Side-chain replacements in an antibody Fv modelled against a ribonuclease P protein

The site on the ribonuclease P protein component from Proteinivorax posed a mixed chemical problem. Aromatic and aliphatic side chains, spread over a helix and several strands, lay among lysines and arginines, so a binder had to cover nonpolar surface while accommodating positive charge. All structures and outcomes below came from computed comparisons, not from measurement.

Target sequence: MANFLPLKKDSEFRHIYKVGFSKATKHLVVYCIKNDDNNRLPRIGFVASKKIGNAVVRNRYRRLMKEALKTVNEFSGYDLIVLARPRIVKADFKTICKDVNFLLKRQNIFR

Starting Fv: VH: EVKLQESGPSLVKPSQTLSLTCSVTGDSIKNGAWSWIRQFPGNRLEYMGFVSSNGSTDYNPSLKSRISITRDTSKNQYYLDLNSVTTEDTAVYYCANPLLAYWGQGTTVTVSS VL: DIELTQSPATLSVTPGNSVSISCRASQSIPALFGIYKFFWYQQKSHESPRLLIKYATELQSGIPSRFSGSGSGTDFTLSINSVETEDLAVYFCQQYYGNLYTFGGGTKLEIK

Backbone model:
């Protein structure tokens, strides 16, 4: 079960988006940046744009992505943005969990 | 000062593998992304792929079946292998770190029998 | 799968005059966190490309302030205010969305 802290500052989101590396599924994108500090928790931001739906829908899918990320193995040394794509509204929680784990694996985040 | 330098053969025969080395000084290839980009006769630029700081790779889909980008962090070098070349692969090959705005000087590779 | 179309293919200008180079994307480029991953490069004869503008509007360190970038969505512009003879080059736009870098076809700037 992964443990992490939120990204808080707009500048942190902007930095990861500018210089981070990404991979995507139909439902979501993971941007990552190496922080080289294995002694602190990862900082993770969850993003859903207005293309996803109204505020209620966006909050739902941000929460689902957050819960899905908690289900992966623990990791360190990376900060992430998890971005919903419009097709995420057609995915169930099991699919979101599978996509999150797949993308983190493809980004070599788990050792 | 970060410097990138390409090296490898200038002439490769069709059907062979083109292999190039990028030697990096002034920064560690453990940081950032390290790319190969080529420029065809007539100036068209084509992004080929990169290897990231975490060792993952991302390739141009048009090359995905033929390309491999690897690295050796102990030598601070990264490599391009392009399989099954044809005359259409004749180009100037650049190593680059576009996010840091560093480009090698380029090396001309001609594919000819 | 985003194609970039630059126009014009060739520009001829008298030093001191200003020019604009257009780059049109086949699909809208998203501005996530207020950022377009859109870049402009200069390539002089027998040289490698040099980064001029990053993130559509940010001037790269060491680049003269006569260069500027603007645009959004599908339409991006490189502007050169008061062109100098040293600006003779080919100029390329480049975008990075969907894990693929793509370049425009280039615009050749000639000095009269």
């Amino acid at each position: 079960m992964a443990n992490f802290l939120p990204l808080k500052k707009d500048s942190e989101f902007r930095h990861i988006y500018k210089v981070g590396f990404s991979k995507a599924t139909k439902h979501l994108v993971v941007y990552c940046i190496k922080n080289d500090d294995n002694n602190r928790l990862p900082r993770i931001g969850f993003v859903a744009s207005k293309k996803i739906g109204n505020a209620v829908v966006r909050n739902r899918y941000r929460r689902l992505m957050k819960e899905a990320l908690k289900t992966v193995n623990e990791f360190s040394g990376y900060d992430l943005i998890v971005l919903a794509r419009p097709r995420i509204v057609k995915a169930d929680f099991k699919t979101i969990c599978k996509d999150v784990n797949f993308l983190l694996k493809r980004q070599n985040i788990f050792r | 000062e970060v410097k990138l330098q390409e090296s490898g053969p200038s002439l490769v025969k069709p059907s062979q593998t083109l292999s190039l080395t990028c030697s990096v000084t002034g920064d560690s290839i453990k940081n950032g992304a390290w790319s190969w980009i080529r420029q065809f006769p007539g100036n068209r630029l084509e992004y080929m792929g990169f290897v990231s700081s975490n060792g993952s790779t991302d390739y141009n889909p048009s090359l995905k079946s033929r390309i491999s980008i690897t690295r050796d962090t102990s030598k601070n070098q990264y490599y391009l292998d392009l399989n099954s070349v044809t005359t259409e692969d004749t180009a100037v090959y650049y190593c680059a770190n576009p996010l840091l705005a560093y480009w090698g000087q380029g090396t001309t590779v001609t594919v000819s029998s | 799968d985003i194609e970039l179309t630059q126009s014009p293919a060739t520009l001829s200008v008298t030093p001191g005059n200003s020019v604009s180079i257009s780059c049109r994307a086949s699909q809208s480029i998203p501005a996530l966190f207020g950022i377009y991953k859109f870049f402009w490069y200069q390539q002089k004869s027998h040289e490698s490309p040099r980064l001029l503008i990053k993130y559509a509007t940010e001037l790269q360190s060491g680049i003269p302030s006569r260069f500027s970038g603007s645009g959004s969505g599908t339409d991006f512009t490189l502007s050169i205010n008061s062109v100098e003879t040293e600006d003779l080059a080919v100029y390329f736009c480049q975008q990075y969305y969907g894990n693929l870098y793509t370049f425009g076809g280039g615009t050749k700037l000639e000095i009269k």

Numbering was sequential along each chain. Binder residues carry the prefix VH or VL, and unprefixed residues belong to the target. In the starting model, VL CDR-L1 lay against the helix bearing F13, R14, Y17 and K18, while VH CDR-H2 reached F21, K23, Y78, Q107 and N108. Each mutant was built on the running best and compared with it.

1. VH N31K+G55Y+L99M with VL I35Y was predicted to weaken the interface severely. No reliable pose emerged. VH N31 had made no steady contact, and VH G55 and VH L99 had only grazed N108 and K18, whereas VL I35 had rested on R14, Y17 and K18. A tyrosine may have been too bulky there or in place of the glycine, but the cause could not be isolated.

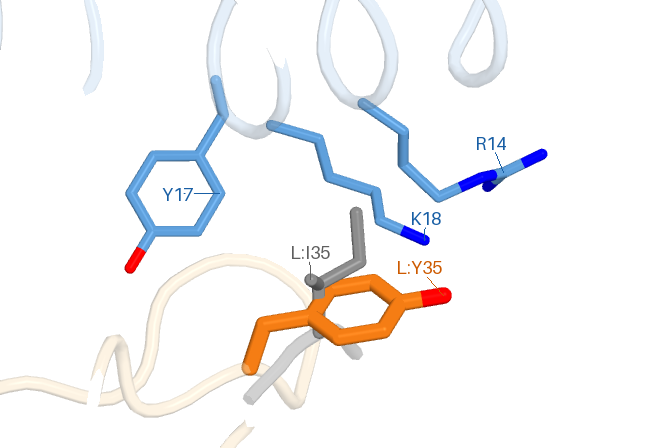
VL I35Y beside target R14, Y17 and K18, with the old side chain gray, the new one orange and target residues blue. Throughout, dashed lines are the polar contacts of just the one model drawn; a bond that most other predictions lack is treated as absent in the text.

2. With VL Y55E+N99L, the binder appeared in the model to bind less tightly. In CDR-L2, VL E55 formed a salt bridge with K18 but lacked the tyrosine's hydrogen bond to the K18 backbone. In CDR-L3, VL L99 touched A24 and gave up the asparagine's hydrogen bond to S22. The new ion pairs, including one between VH D58 and K23, apparently did not make up for these losses.

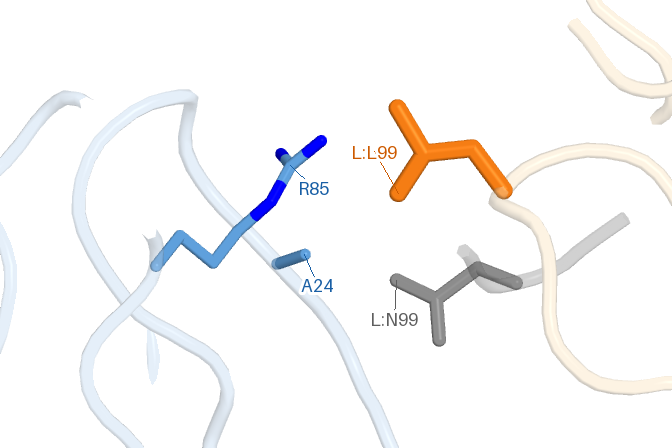
VL N99L near target A24 and R85, with the old binder overlaid on the new pose.

3. After VH F50M with VL F33L+K37M, predicted binding was far looser. The complex could not be modelled with confidence. VH F50 had packed against F21, VL F33 against F13, R14, Y17, V47 and I81, and VL K37 had hydrogen-bonded to the Y17 backbone. Removing two aromatic rings and a hydrogen-bond donor together probably undercut both halves of the interface.

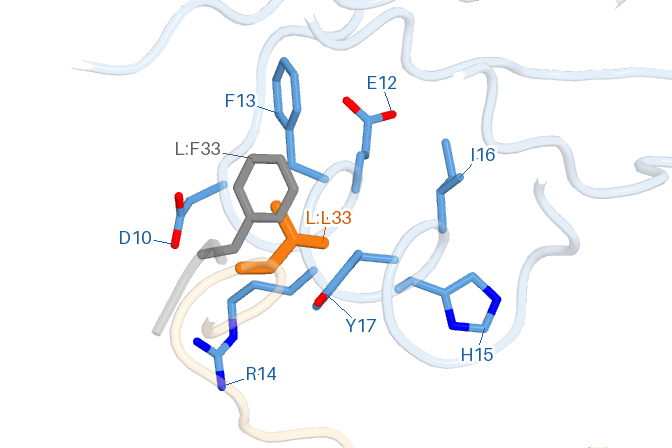
VL F33L near target F13, R14 and Y17, with the mutant overlaid on the earlier pose.

4. For VH S56D with VL Y96F, computed target engagement was comparable to the running best. VH S56 had only brushed R106 and N108, whereas the aspartate touched F21 and hydrogen-bonded to N108. VL Y96 lost its marginal contact with S22. The added contacts brought no evident benefit, and the starting design was retained.

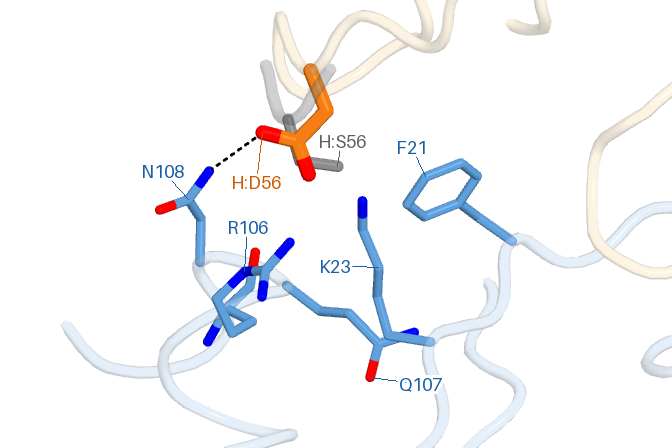
VH S56D with target F21, K23, R106, Q107 and N108.

5. The model indicated that VL K37R+Y55V weakened the interface. VL R37 kept the lysine's contacts with Y17, added hydrogen bonds to the G20 backbone and S22, and reached Y31. VL V55 still touched K18 but could not hydrogen-bond to its backbone. VH T57 also lost its backbone bond to K23, while VH D58 paired with K23 and R106. The lost bonds may have mattered more than the new ones, or the larger arginine may have shifted the fit.

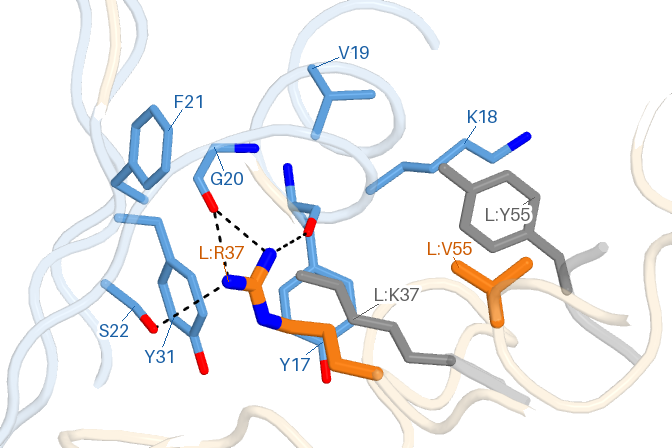
VL K37R+Y55V with target Y17, K18, G20, S22 and Y31.

6. With VL G98L+N99D, the binder was predicted to bind more tightly. VL G98 had made no steady contact, and the leucine reached V29 on a target strand. VL D99 preserved the hydrogen bond to S22 while bringing negative charge to a basic surface. Either the added nonpolar contact or the charge could have helped. Both replacements were carried forward in the new running best.

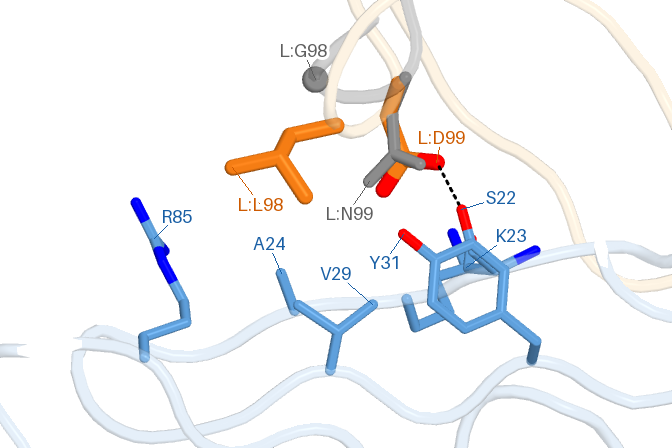
VL G98L+N99D with target S22, K23, A24, V29 and R85.

7. After VH G32L+D58E with VL Y55R, the binder was expected to bind much more loosely. No dependable pose was obtained. VH G32 had lain at the edge of F21, and VH D58 at the edge of S22 and K23. VL Y55 had held K18 by packing and a hydrogen bond. An arginine beside that lysine could have been repelled, and a leucine could have crowded CDR-H1, but neither explanation was tested alone.

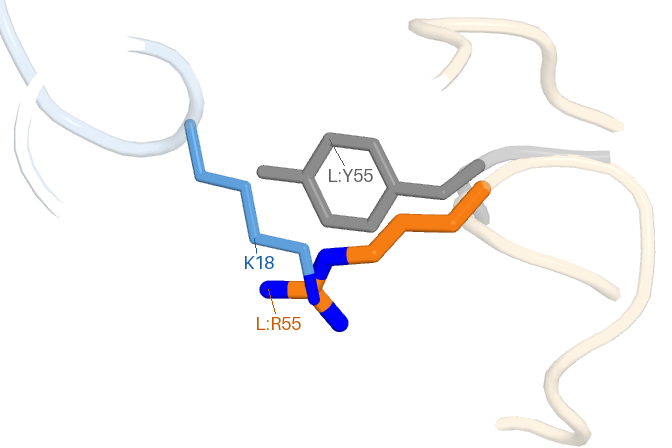
VL Y55R beside target K18, with the mutant overlaid on the earlier pose.

8. For VH N54S+S56D with VL Y96T, predicted engagement fell below the running best. VH N54 had packed on Y78 and hydrogen-bonded to Q107 and N108; the shorter serine merely touched Q107. VH D56 exchanged the serine's Q107 contact for salt bridges with K23 and R106, and VL T96 lost a faint S22 contact. VH A33 and VH S53 left F21, and VL L98 left V29. Since VH S56D had been tolerated in mutant 4, loss of the asparagine was a plausible cause.

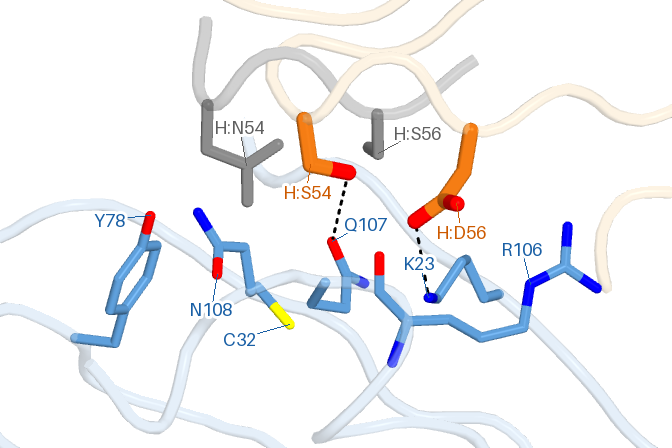
VH N54S+S56D with target K23, Y78, R106, Q107 and N108.

9. According to the model, VH S53N+N54D with VL F33W weakened the interface. VL W33 retained the phenylalanine's packing partners and added a backbone hydrogen bond to R14. Residue VH 53 moved from F21 to K34, and VH D54 hydrogen-bonded to Y78 but lost Q107 and N108. The bonds from VH T57 to K23 and VL D99 to S22 also disappeared. This pattern suggested a disturbed CDR-H2, although a cost from the tryptophan could not be excluded.

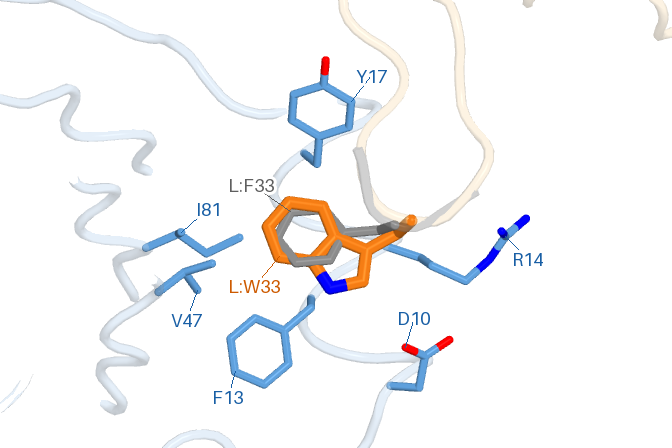
VL F33W with target F13, R14, Y17, V47 and I81.

10. With VH S53I and VL L32F, the modelled binder appeared to bind about as tightly. VH I53 lost the serine's contact with F21 and only skimmed K34. VL F32 kept the leucine's contact with Y17 and extended to L83. The changes may have offset each other or mattered little, and neither was kept.

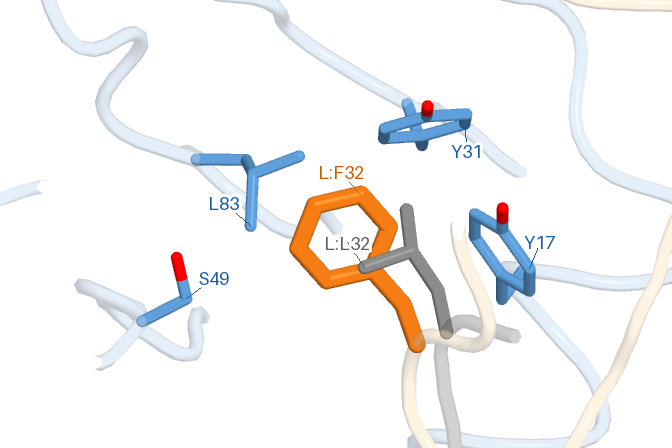
VL L32F with target Y17, Y31, S49 and L83.

11. After VH S53D+D58S+P98H, predicted binding was tighter. VH D53 kept the F21 contact, packed against K34 and hydrogen-bonded to it through the backbone. In CDR-H3, VH H98 set a ring against F21, where the proline had made no steady contact. VH S58 remained peripheral to K23, like the aspartate before it. VL L32 and VL L98 also gained L83 and A24. Fuller enclosure of F21 and an acid near K34 were both plausible contributors, and all three replacements entered the running best.

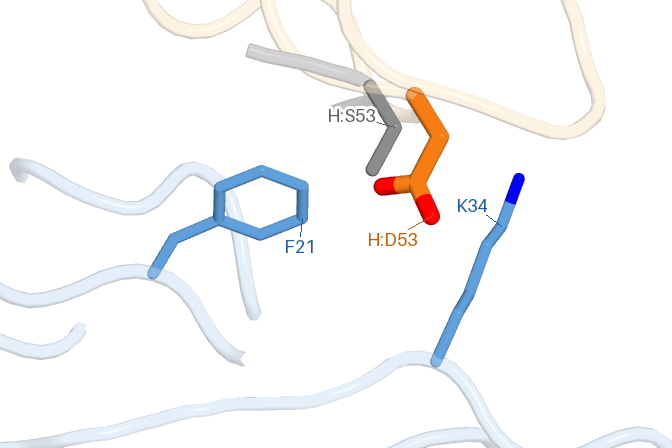
VH S53D with target F21 and K34.

12. For VH S56N+T57E with VL L32A+Y96M, computed engagement improved on the running best. VH N56 hydrogen-bonded to Q107, which the serine had only packed against, and VH G55 gained a backbone bond to N108. VH E57 kept the threonine's backbone bond to K23. VL A32 retained Y17 but lost L83, VL M96 gave up a slight S22 contact, and VH D53 no longer packed on F21 or K34. The added CDR-H2 hydrogen bonds may have outweighed the lost packing. All four replacements were carried forward.

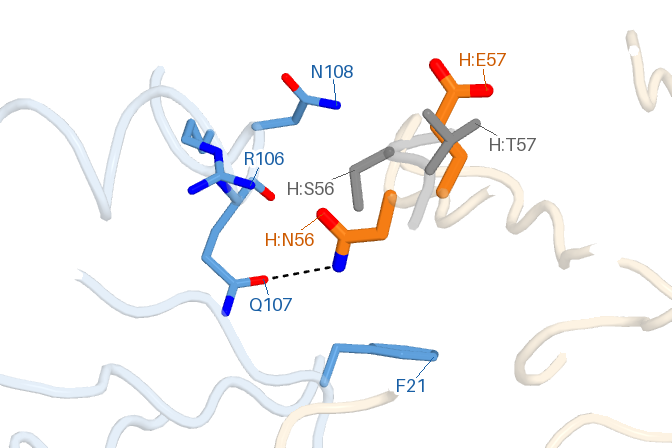
VH S56N+T57E with target F21, R106, Q107 and N108.

13. The model suggested that VH G55T with VL K37Y greatly weakened the interface. It yielded no trustworthy pose. VH G55 had bonded to N108 through its backbone, and VL K37 had lain along Y17 and K18 while bonding to the Y17 backbone. A branched residue may have distorted the glycine's loop, and a rigid ring may have been unable to follow the lysine's path.

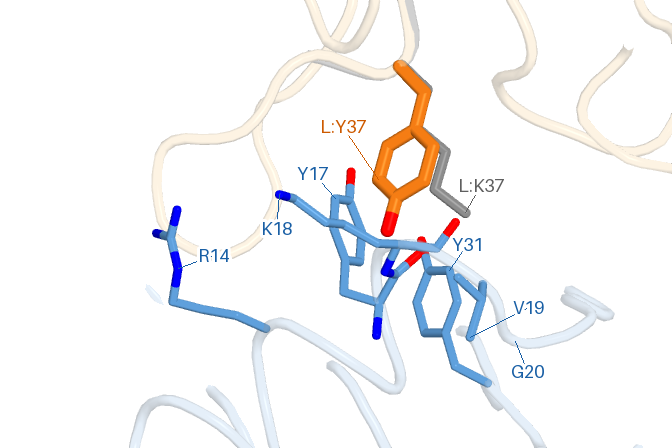
VL K37Y near target Y17, K18, G20 and Y31, with the mutant overlaid on the earlier pose.

14. With VL Y55F+D99Y, the binder was computed to bind less tightly. VL F55 still packed on K18 but lacked the hydroxyl for the backbone hydrogen bond. VL Y99 made no steady contact, whereas the aspartate had been hydrogen-bonded to S22, and VL K37 lost its packing on K18. As in mutant 2, polar contacts at both replaced positions vanished together, so their costs could not be separated.

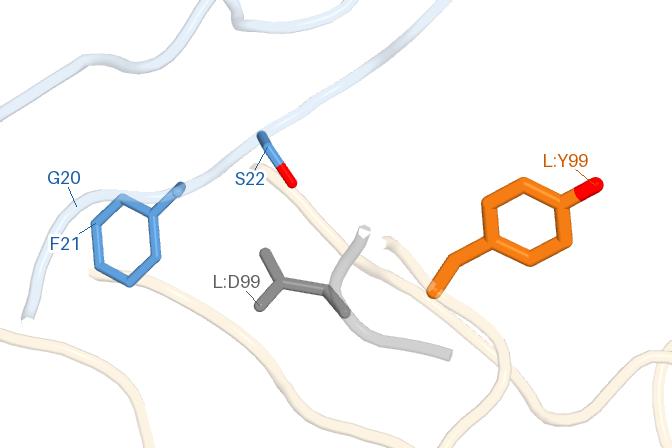
VL D99Y with target G20, F21 and S22.

15. After VH E57T+L99Q, the binder was expected to bind much as before. The restored threonine only grazed K23, and VH Q99 largely lost the leucine's packing on V19. The hydrogen bonds from VH G55 to N108, VH N56 to Q107 and VL Y55 to K18 disappeared, while VH N56 bonded to the R106 backbone and VH D53 regained packing on K34. The contacts did not explain the unchanged outcome, and the running best stood.

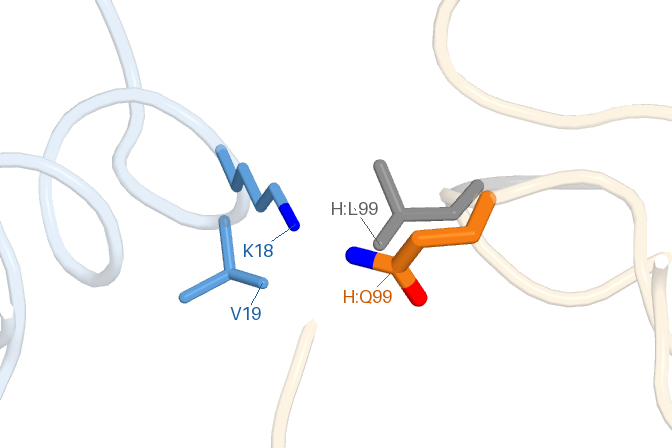
VH L99Q with target K18 and V19.

16. For VH N54G+E57P with VL A32L, predicted engagement was reduced. VH G54 lost the asparagine's contacts with Y78 and N108, and VH P57, which has no backbone NH, lost the bond to K23. VL L32 touched Y17 as the alanine had. VH G55 and VH N56 also lost their hydrogen bonds. New contacts from VH D53 to F21 and K34, and from VH S58 to K23, apparently did not compensate for the disrupted loop.

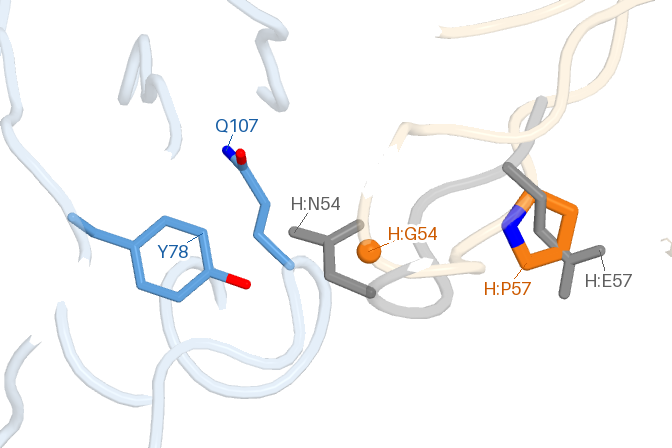
VH N54G+E57P with target Y78 and Q107.

Mutant 12 was the overall best, with a confidently modelled interface and predicted binding far better than that of the start. It carried VH S53D+S56N+T57E+D58S+P98H and VL L32A+Y96M+G98L+N99D.

Final Fv: VH: EVKLQESGPSLVKPSQTLSLTCSVTGDSIKNGAWSWIRQFPGNRLEYMGFVSDNGNESYNPSLKSRISITRDTSKNQYYLDLNSVTTEDTAVYYCANHLLAYWGQGTTVTVSS VL: DIELTQSPATLSVTPGNSVSISCRASQSIPAAFGIYKFFWYQQKSHESPRLLIKYATELQSGIPSRFSGSGSGTDFTLSINSVETEDLAVYFCQQMYLDLYTFGGGTKLEIK

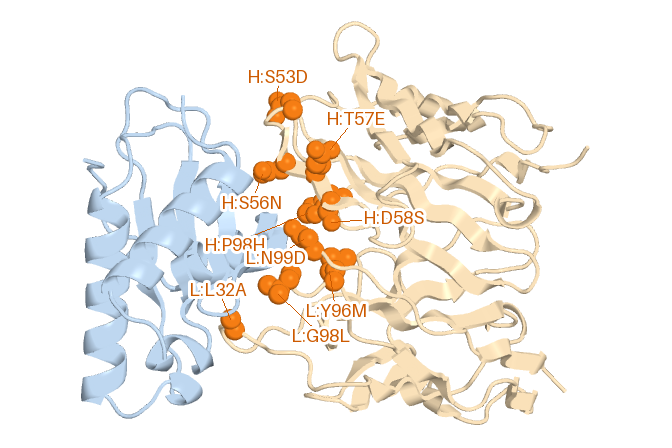
The final complex, with the target pale blue, the binder pale orange and side chains that differ from the start as orange spheres.

Because replacements were always combined, the preferences of this target were inferred from recurring patterns. On the helix side, the predictions favored an aromatic VL F33 against F13, R14, Y17, V47 and I81, with aliphatic VL I35 alongside. They also favored VL K37 and VL Y55 as hydrogen-bond donors to the backbone of Y17 and K18, with VL E58 pairing with the K18 charge. VL 32 needed little bulk.

On the strands, the predictions favored enclosing F21 with VH A33, VH F50, VH S52 and VH H98. They favored a nonpolar VL L98 on A24 and V29, and a short polar residue at VL 99 for S22. At Y78, Q107 and N108, the preferred partner was the asparagine-glycine-asparagine segment at VH 54 to 56, with the VH 57 backbone available to K23.

The changes to avoid were those recurring in mutants with weaker predicted binding: replacement of VH N54, VL F33, VL K37 or VL Y55, larger residues at VH G55, and bulky side chains at VL 99. Although the site was basic, the predictions did not favor extra salt bridges gained at the expense of existing packing and hydrogen bonds.